# Fitting a minibinder to the helical face of a DUF1330 protein

The surface covered by this binder lay mostly on helices of a DUF1330 domain-containing protein from Bacteroidota. Aromatic and aliphatic side chains formed its middle, polar and charged ones lined its rim, and a neighbouring strand extended it on one side.

Target sequence: MNLKIFLIIIGFINPQEQESFEHYATTMRTLYETVDAKVVDPYPIVQTIKGDEKPDFIMVVEFPNQEAFVKLFSSEAYQKIVPYREKGFKKLDVFVSKK

Starting minibinder, 89 residues: SEKEKALKAEIEKLKAQIKILENPNVSKKDLAKIFVEQMKKPLGNTDGLFTEESVEEELEDEEEYEFIREAALKAARNSLKLTIEALNQ

Modelled complex:
């Protein structure tokens, strides 16, 4: 029984490292496709109605199984862009769900 | 320097892990431990996805064993390459 893995991503972009953010985001779109992950396009956040957080976007990524998830995050391509992830975001919250 | 000393220690740890993983008969316990450690590097907390124990159970399947061994090898080799580049800066 293989559960699907969902990543719930809440991004706070570093405006002083916009190029790093864009490199990470563009590369990740390609990587998701290589493992047949389904991407819900990012929802830009225009207003926080209630709460203290002001994220720039949210998105959801569905991996078909754990093997697809492992393949992506163990890849050389992903490891190479981790520095851009670290520079391009002020904060990046990633939550995992299974179903 | 203290930074160089840490990088050299990490290089030796990674080389040892790679040698262990290159053995096609590496124990399921050792493989699961190394795999989880390697996945935590880019991801951080992975306890809700897999643990050493849950991975070890999955390794009873020969196809899963080889998939996980190749994934751990790839991750460790990539980490070694990047750590060596950092030391040689």
């Amino acid at each position: 029984m293989n559960l699907k893995i969902f990543l719930i991503i809440i991004g706070f972009i570093n405006p002083q490292e916009q190029e790093s953010f864009e490199h990470y985001a563009t590369t990740m779109r390609t990587l998701y496709e290589t493992v047949d992950a389904k991407v819900v396009d990012p929802y830009p956040i225009v207003q926080t109605i209630k709460g203290d957080e002001k994220p720039d976007f949210i998105m959801v990524v569905e991996f078909p199984n754990q093997e697809a998830f492992v393949k992506l995050f163990s890849s050389e391509a992903y490891q190479k862009i981790v520095p851009y992830r670290e520079k391009g975001f002020k904060k990046l919250d990633v939550f995992v769900s299974k179903k | 320097s203290e930074k160089e000393k840490a990088l050299k220690a990490e290089i030796e740890k990674l080389k040892a892990q790679i040698k262990i993983l290159e053995n096609p008969n590496v124990s399921k316990k050792d493989l699961a431990k190394i795999f989880v450690e390697q996945m935590k590097k880019p991801l951080g907390n992975t306890d809700g996805l897999f643990t050493e124990e849950s991975v070890e159970e999955e390794l009873e399947d020969e196809e899963e064993y080889e998939f996980i061994r190749e994934a751990a090898l790839k991750a460790a080799r990539n980490s070694l390459k990047l750590t060596i580049e950092a030391l040689n800066q």

Binder helix 2 covered the hydrophobic middle, with F35 on target V70, M39 on target F73 and S74, P42 on target Y78, and L43 on target F69 and F73. From the following loop, L49 reached target F69 and V96. Helix 3 met target Q66, while helix 4 ran from target E67 and V70 to E76 and Q79.

Each step mutated the best design so far, called the reference. All structures and changes in binding described here were computed, and none was measured. Mutations always refer to the binder, and target residues are marked as such.

## Helix 2 and the rim around target Q79

In step 1, swapping in M39F and S79Y was predicted to leave a far weaker binder. F39 kept the methionine's contacts with target F73 and S74 and added V70. Y79 lay against target Q79, but the backbone hydrogen bonds to that residue from binder positions 75 and 79 disappeared, and P42 left target Y78. The two rings may have been too bulky for their neighbours to stay seated.

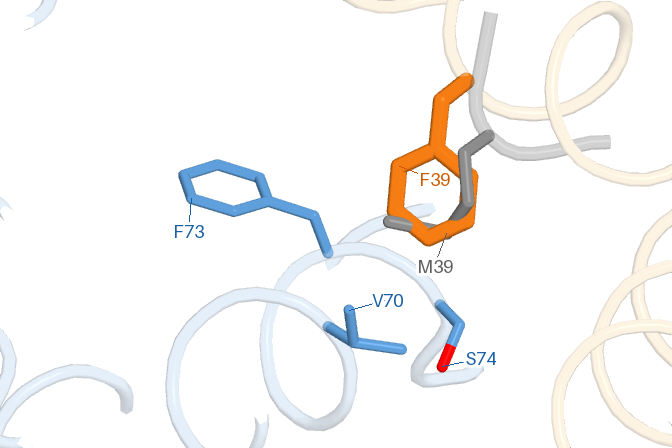
M39F beside target V70, F73 and S74, with the old side chain gray, the new one orange and target residues blue. The close-ups each come from a single predicted structure, whose polar contacts are dashed; the description keeps to bonds found in a majority of the models.

Step 2 entered F35V, G48D and S79N, and relative to the reference, predicted binding deteriorated sharply. F35 had covered target V70 and the S79 backbone had bonded to target Q79, while loop residue G48 had no lasting contact. The variant could not be placed reliably, so its contacts offered no explanation. Valine's shorter reach and the loss of glycine's flexibility were both possible costs.

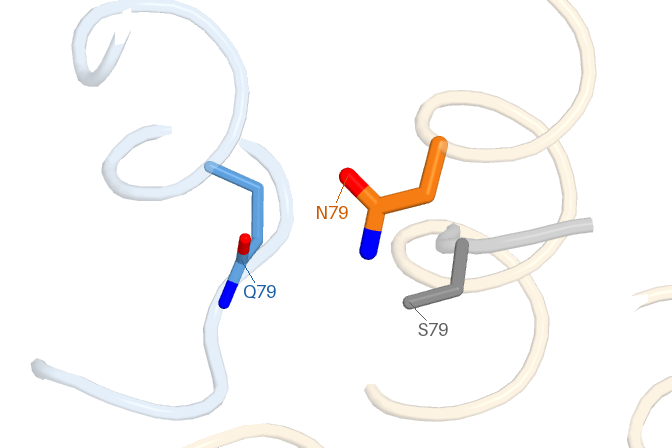
S79N beside target Q79.

With P42V, F67P and A75N installed in step 3, the design proved an inferior binder in the prediction. V42 retained the proline's contacts, and N75 added a side-chain hydrogen bond to target Q79. However, P67 gave up the phenylalanine's packing against target E67 and V70, and binder E58 lost its hydrogen bond to target Q66. Proline has no aromatic face and tends to disrupt helices, which made it a plausible liability in helix 4.

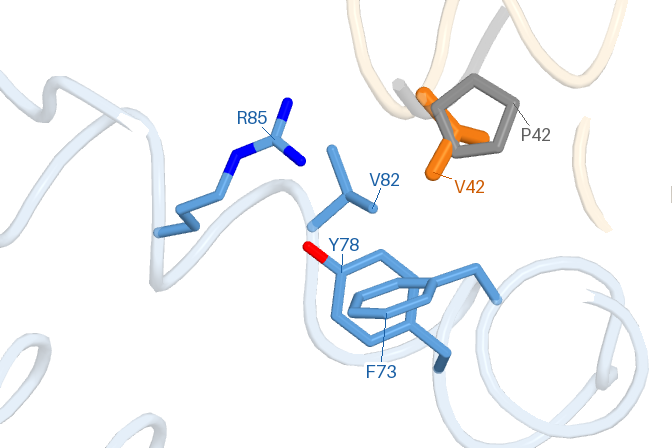
P42V among target F73, Y78, V82 and R85.

## Position 67 and the patch around target Q66

Adding L14N, E58M and F67Y in step 4 made predicted binding tighter. Position 14, in helix 1, had no steady contact before or after. M58 only grazed target Q66, where the glutamate had formed a hydrogen bond, and Y67 kept a ring against target E67 and V70. Binder F50 now settled onto target Q66, F69 and V70, and binder E64 no longer sat near the like-charged target E67.

Better hydrophobic burial and less repulsion may have outweighed the lost hydrogen bonds, which included those to target Q79. No single mutation could take the credit, and all three passed into the new reference.

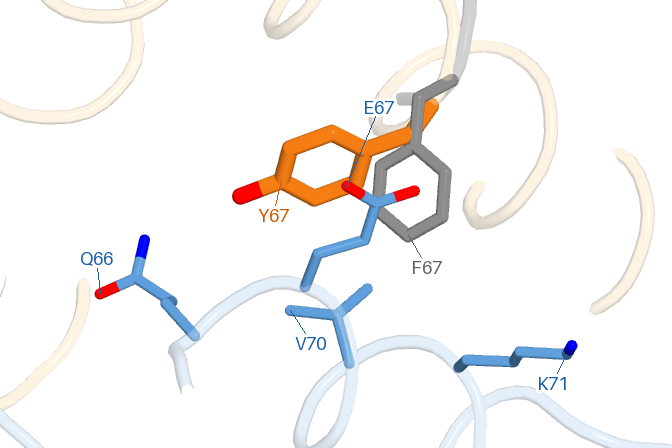
F67Y beside target Q66, E67, V70 and K71.

In step 5, the P42V and Y67F variant was set against this reference, and its computed binding was inferior. V42 added contact with target Q79 and F67 still lay on target E67 and V70, but binder M39 slipped off target S74. Backbone hydrogen bonds to target Q79 returned, so these were evidently not enough to make a design better.

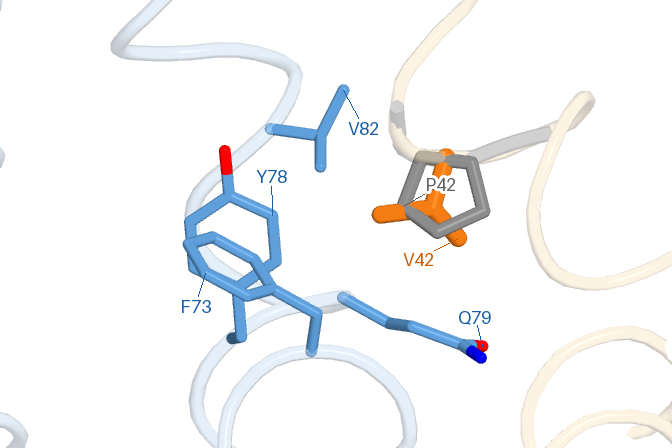
P42V among target F73, Y78, Q79 and V82.

## The loop over target F69

Swapping in F50E, A75V and L82I in step 6 gave a much weaker predicted binder. E50 hydrogen-bonded to target Q66 but abandoned target F69 and V70. V75 made fuller contact with target S74 and Q79, whereas I82 lost the leucine's hold on target Q79. A carboxylate is costly to bury, so it was probably a poor substitute for a ring over this nonpolar patch.

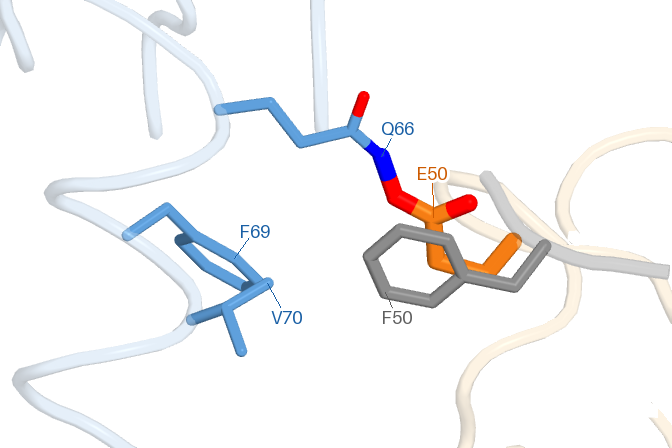
F50E beside target Q66, F69 and V70.

Step 7 introduced M39Y, L49I and L82R, and modelled binding deteriorated severely. M39 had rested on target F73 and S74, L49 on target F69 and V96, and L82 on target Q79. No dependable arrangement of the complex emerged, so the effects of a polar ring, altered branching and a new charge could not be separated.

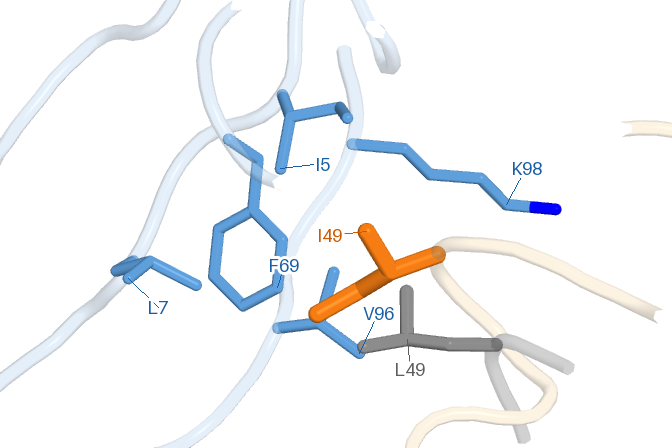
L49I among target I5, L7, F69, V96 and K98.

With F50L and A75G installed in step 8, the binder was predicted to be far inferior. L50 touched target Q66 and V70 but missed F69, and G75 lost the alanine's faint contact with target S74. The binder shifted, gaining contacts with target Q66 while Y67 came away from target E67 and V70. One reading was that the loop needed phenylalanine's reach to hold this region in place.

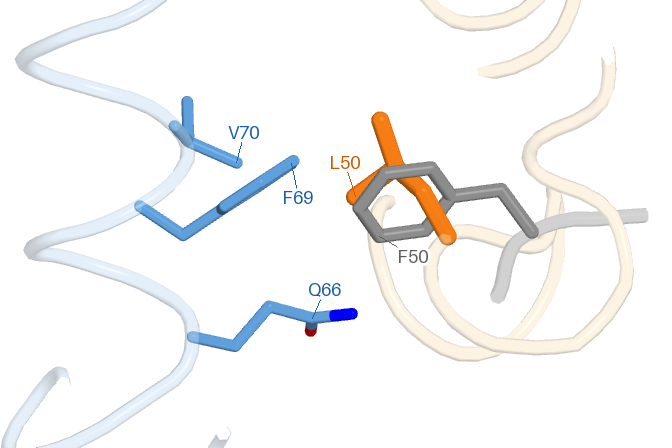
F50L beside target Q66, F69 and V70.

## Helices 2 and 4 around target S74

Adding K8E and K74A in step 9 tightened computed binding. Position 8 made no steady contact in either form, and A74, like the lysine, only brushed target S74. Elsewhere, M39 gained target V70, P42 gained target F73, and N78 bonded to the backbone of target S75. Meanwhile F50 lost target Q66 and F69, and P42 lost its backbone bond to target R85. This exchange did not clearly explain the gain. Both mutations were carried forward.

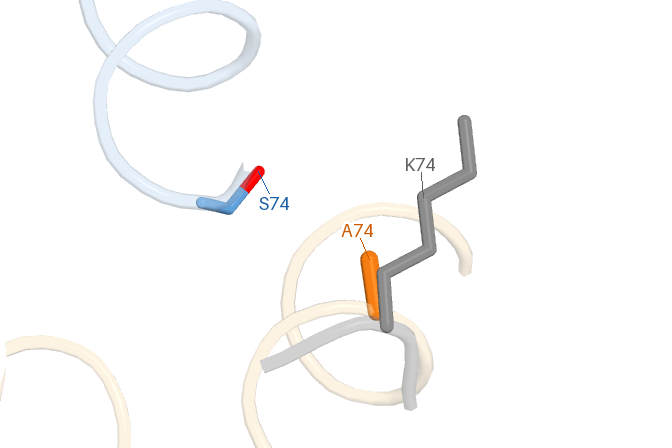
K74A beside target S74.

Step 10 compared the A71G and A74P variant with the new reference and found its predicted binding far inferior. G71 lost a light touch on target V70, P74 made no lasting contact, and the contacts gained in step 9 vanished. Glycine and proline so close together may have destabilized helix 4, even though the alanines had hardly met the target.

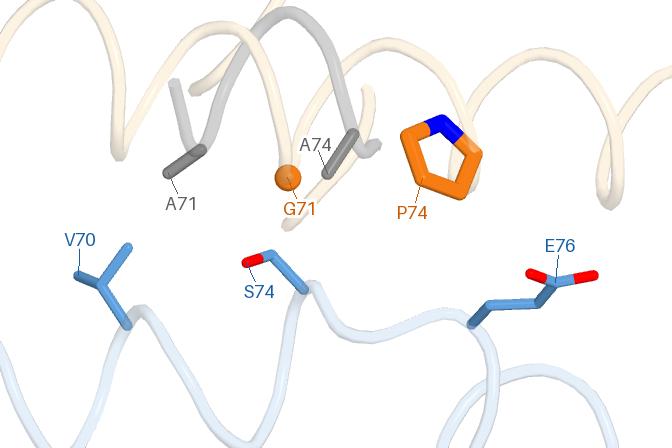
A71G and A74P near target V70, S74 and E76.

In step 11, swapping in P42I and Y67F left a binder expected to be much weaker. I42 added target Q79 and restored the backbone bond to target R85, and F67 kept the ring's packing. Yet M39 lost target V70 and S74, and binder E64 again approached target E67. The result echoed step 5, but both steps paired a branched residue at 42 with loss of the tyrosine hydroxyl, so either could have been responsible.

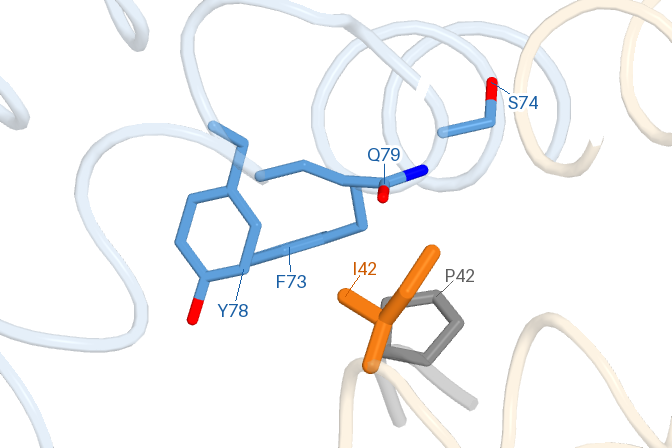
P42I among target F73, S74, Y78 and Q79.

Step 12 entered A74Q and A75G, and relative to the reference, predicted binding improved. Q74 lightly skimmed target S74, S75 and E76, a polar stretch suited to an amide, while G75 stayed in marginal contact with target S74. F50 recovered target Q66 and F69, and P42 traded contact with target F73 for its backbone bond to target R85.

The pair may have let the binder seat better, and both joined the reference. Since glycine was acceptable at 75 here, F50L became the likelier cause of the decline in step 8.

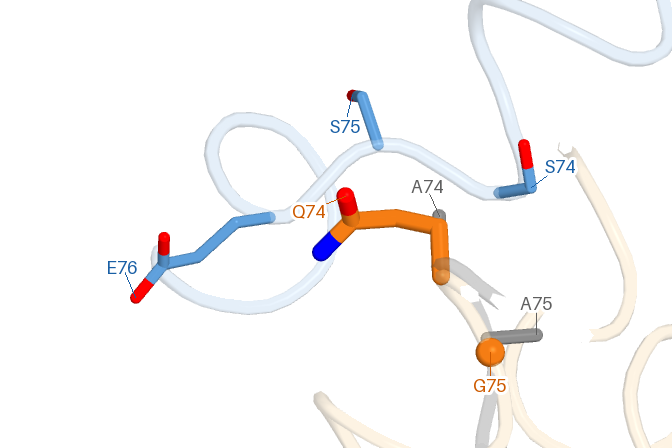
A74Q and A75G beside target S74, S75 and E76.

With A71R and K81Y installed in step 13, the modelled binder proved greatly inferior. R71 pressed against target V70 and hydrogen-bonded to target S74, both of which alanine had scarcely reached. Y81, however, lost the lysine's salt bridge to target E76, and binder Y67 lost a hydrogen bond that it made to target Q66 in the reference. Those polar links may have been worth more than the new contacts, despite the lysine's proximity to target K80.

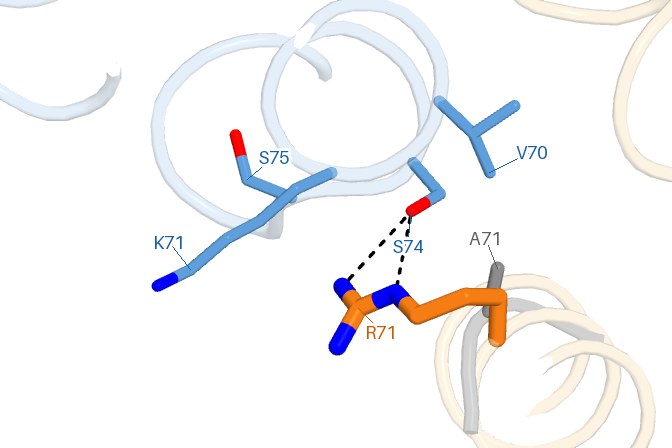
A71R among target V70, K71, S74 and S75.

Adding M39Y and Y67P in step 14 made expected binding far weaker. M39 had spanned target V70, F73 and S74, and Y67 had engaged target Q66, E67 and V70. The variant's placement was too uncertain to read. Each mutation had appeared in an earlier losing variant, consistent with a preference for a flexible chain at 39 and an aromatic ring at 67.

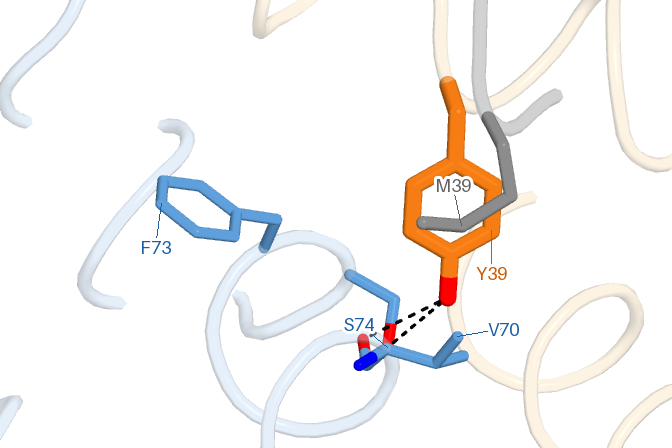
M39Y beside target V70, F73 and S74.

In step 15, the P42D, M58T and Y67M variant was set against the reference, and its computed binding was far inferior. Again no trustworthy pose resulted. The mutations put a charge where proline had met target Y78, shortened the side chain that by now rested on target Q66, and removed the ring over target V70. Any of these could have contributed.

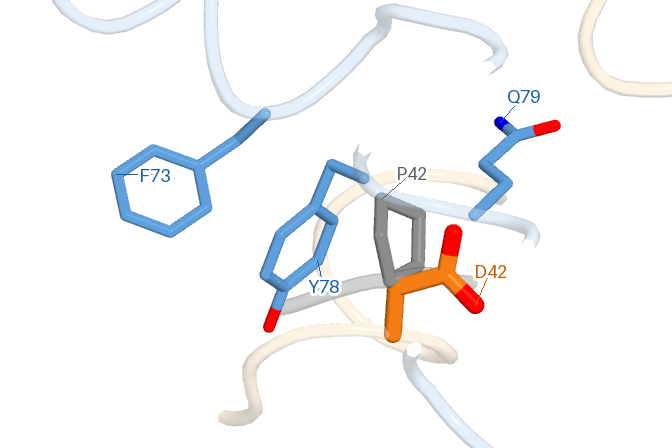
P42D beside target F73, Y78 and Q79.

## The strand edge and hydrophobic middle

Swapping in L49W and Q74S in step 16 left a binder predicted to be about equally good. W49 kept target F69 and V96, reached target I5, Q66 and K98, and hydrogen-bonded to that Q66. Binder S74 bonded to the backbone of target S74. However, M39 lost target V70 and F50 lost target F69, which may have cancelled the gains. The reference was retained.

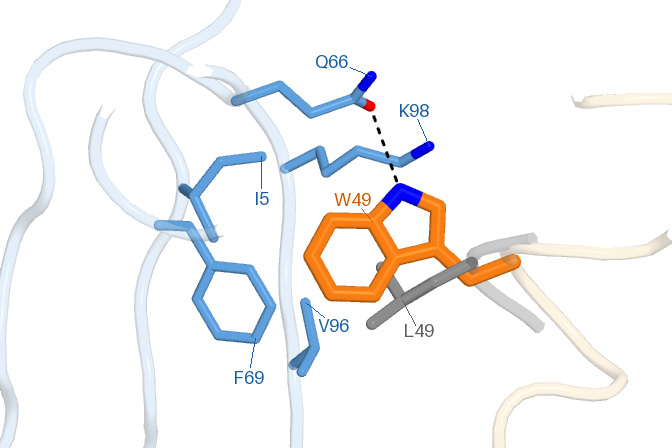
L49W among target I5, Q66, F69, V96 and K98.

Step 17 brought in M39V, L43F and F50L, and predicted binding deteriorated steeply. The original side chains had together covered target F69, V70 and F73, and the variant could not be positioned with confidence. All the replacements were nonpolar, suggesting that this patch depended on side-chain length and shape as well as hydrophobicity.

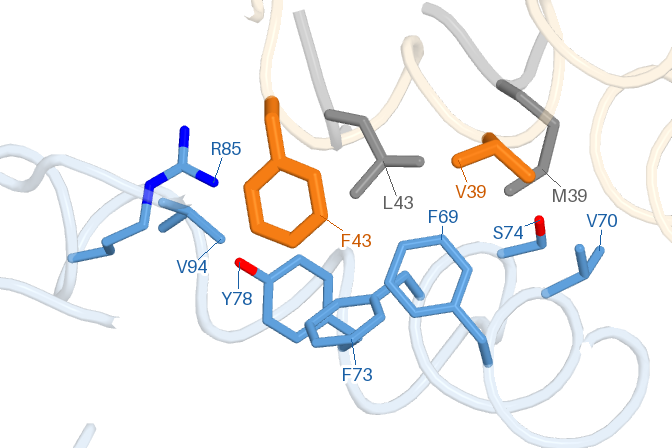
L43F and M39V near target F69, V70, F73, S74 and Y78.

With L49D and E64Y installed in step 18, the design was a far inferior binder by prediction. L49 had lain against target F69 and V96, whereas E64 had only grazed target Q66. No reliable pose showed the new contacts, but placing a charge on that hydrophobic surface seemed the likelier cost.

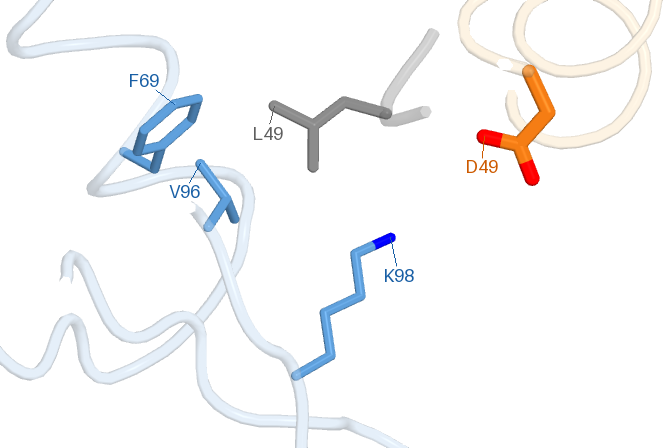
L49D near target F69, V96 and K98, with the variant laid onto the earlier design's pose.

## The whole interface

The best design was the reference from step 12, which carried K8E, L14N, E58M, F67Y, K74Q and A75G. It was predicted to bind far better than the start, and its interface was modelled with confidence.

Final sequence: SEKEKALEAEIEKNKAQIKILENPNVSKKDLAKIFVEQMKKPLGNTDGLFTEESVEEMLEDEEEYEYIREAALQGARNSLKLTIEALNQ

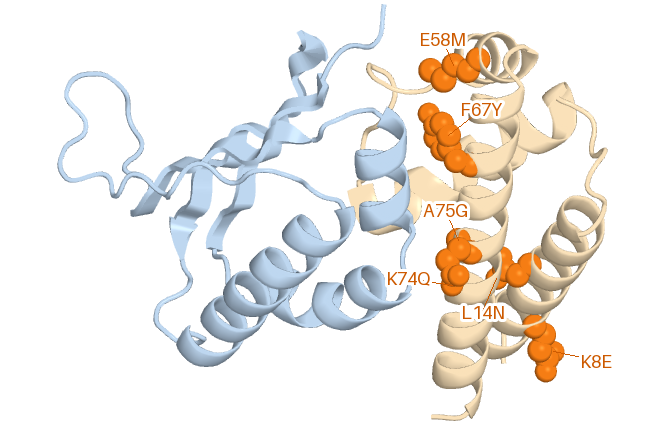
The final complex, with the target pale blue, the binder pale orange and side chains that differ from the start as orange spheres.

The predictions favored a closely fitted nonpolar cover for target F69, V70, F73 and Y78. On the binder this meant aromatic F35 and F50, flexible M39, compact P42 and aliphatic L43, plus a hydrophobic residue at 49, where tryptophan appeared tolerable in place of leucine. At the rim, they favored binder M58 and Y67 near target Q66, an amide at 78 for the backbone of target S74, a positive charge at 81 for target E76, and L82 against target Q79.

Because mutations came in groups, these preferences remained inferences. The predictions disfavored variants with acidic residues at binder positions 42, 49 or 50, rings or valine at 39, branched replacements for P42, leucine at 50, or proline at 67 or 74 in helix 4. Extra contacts at a mutated position often brought no predicted benefit when existing ones around the hydrophobic middle were lost.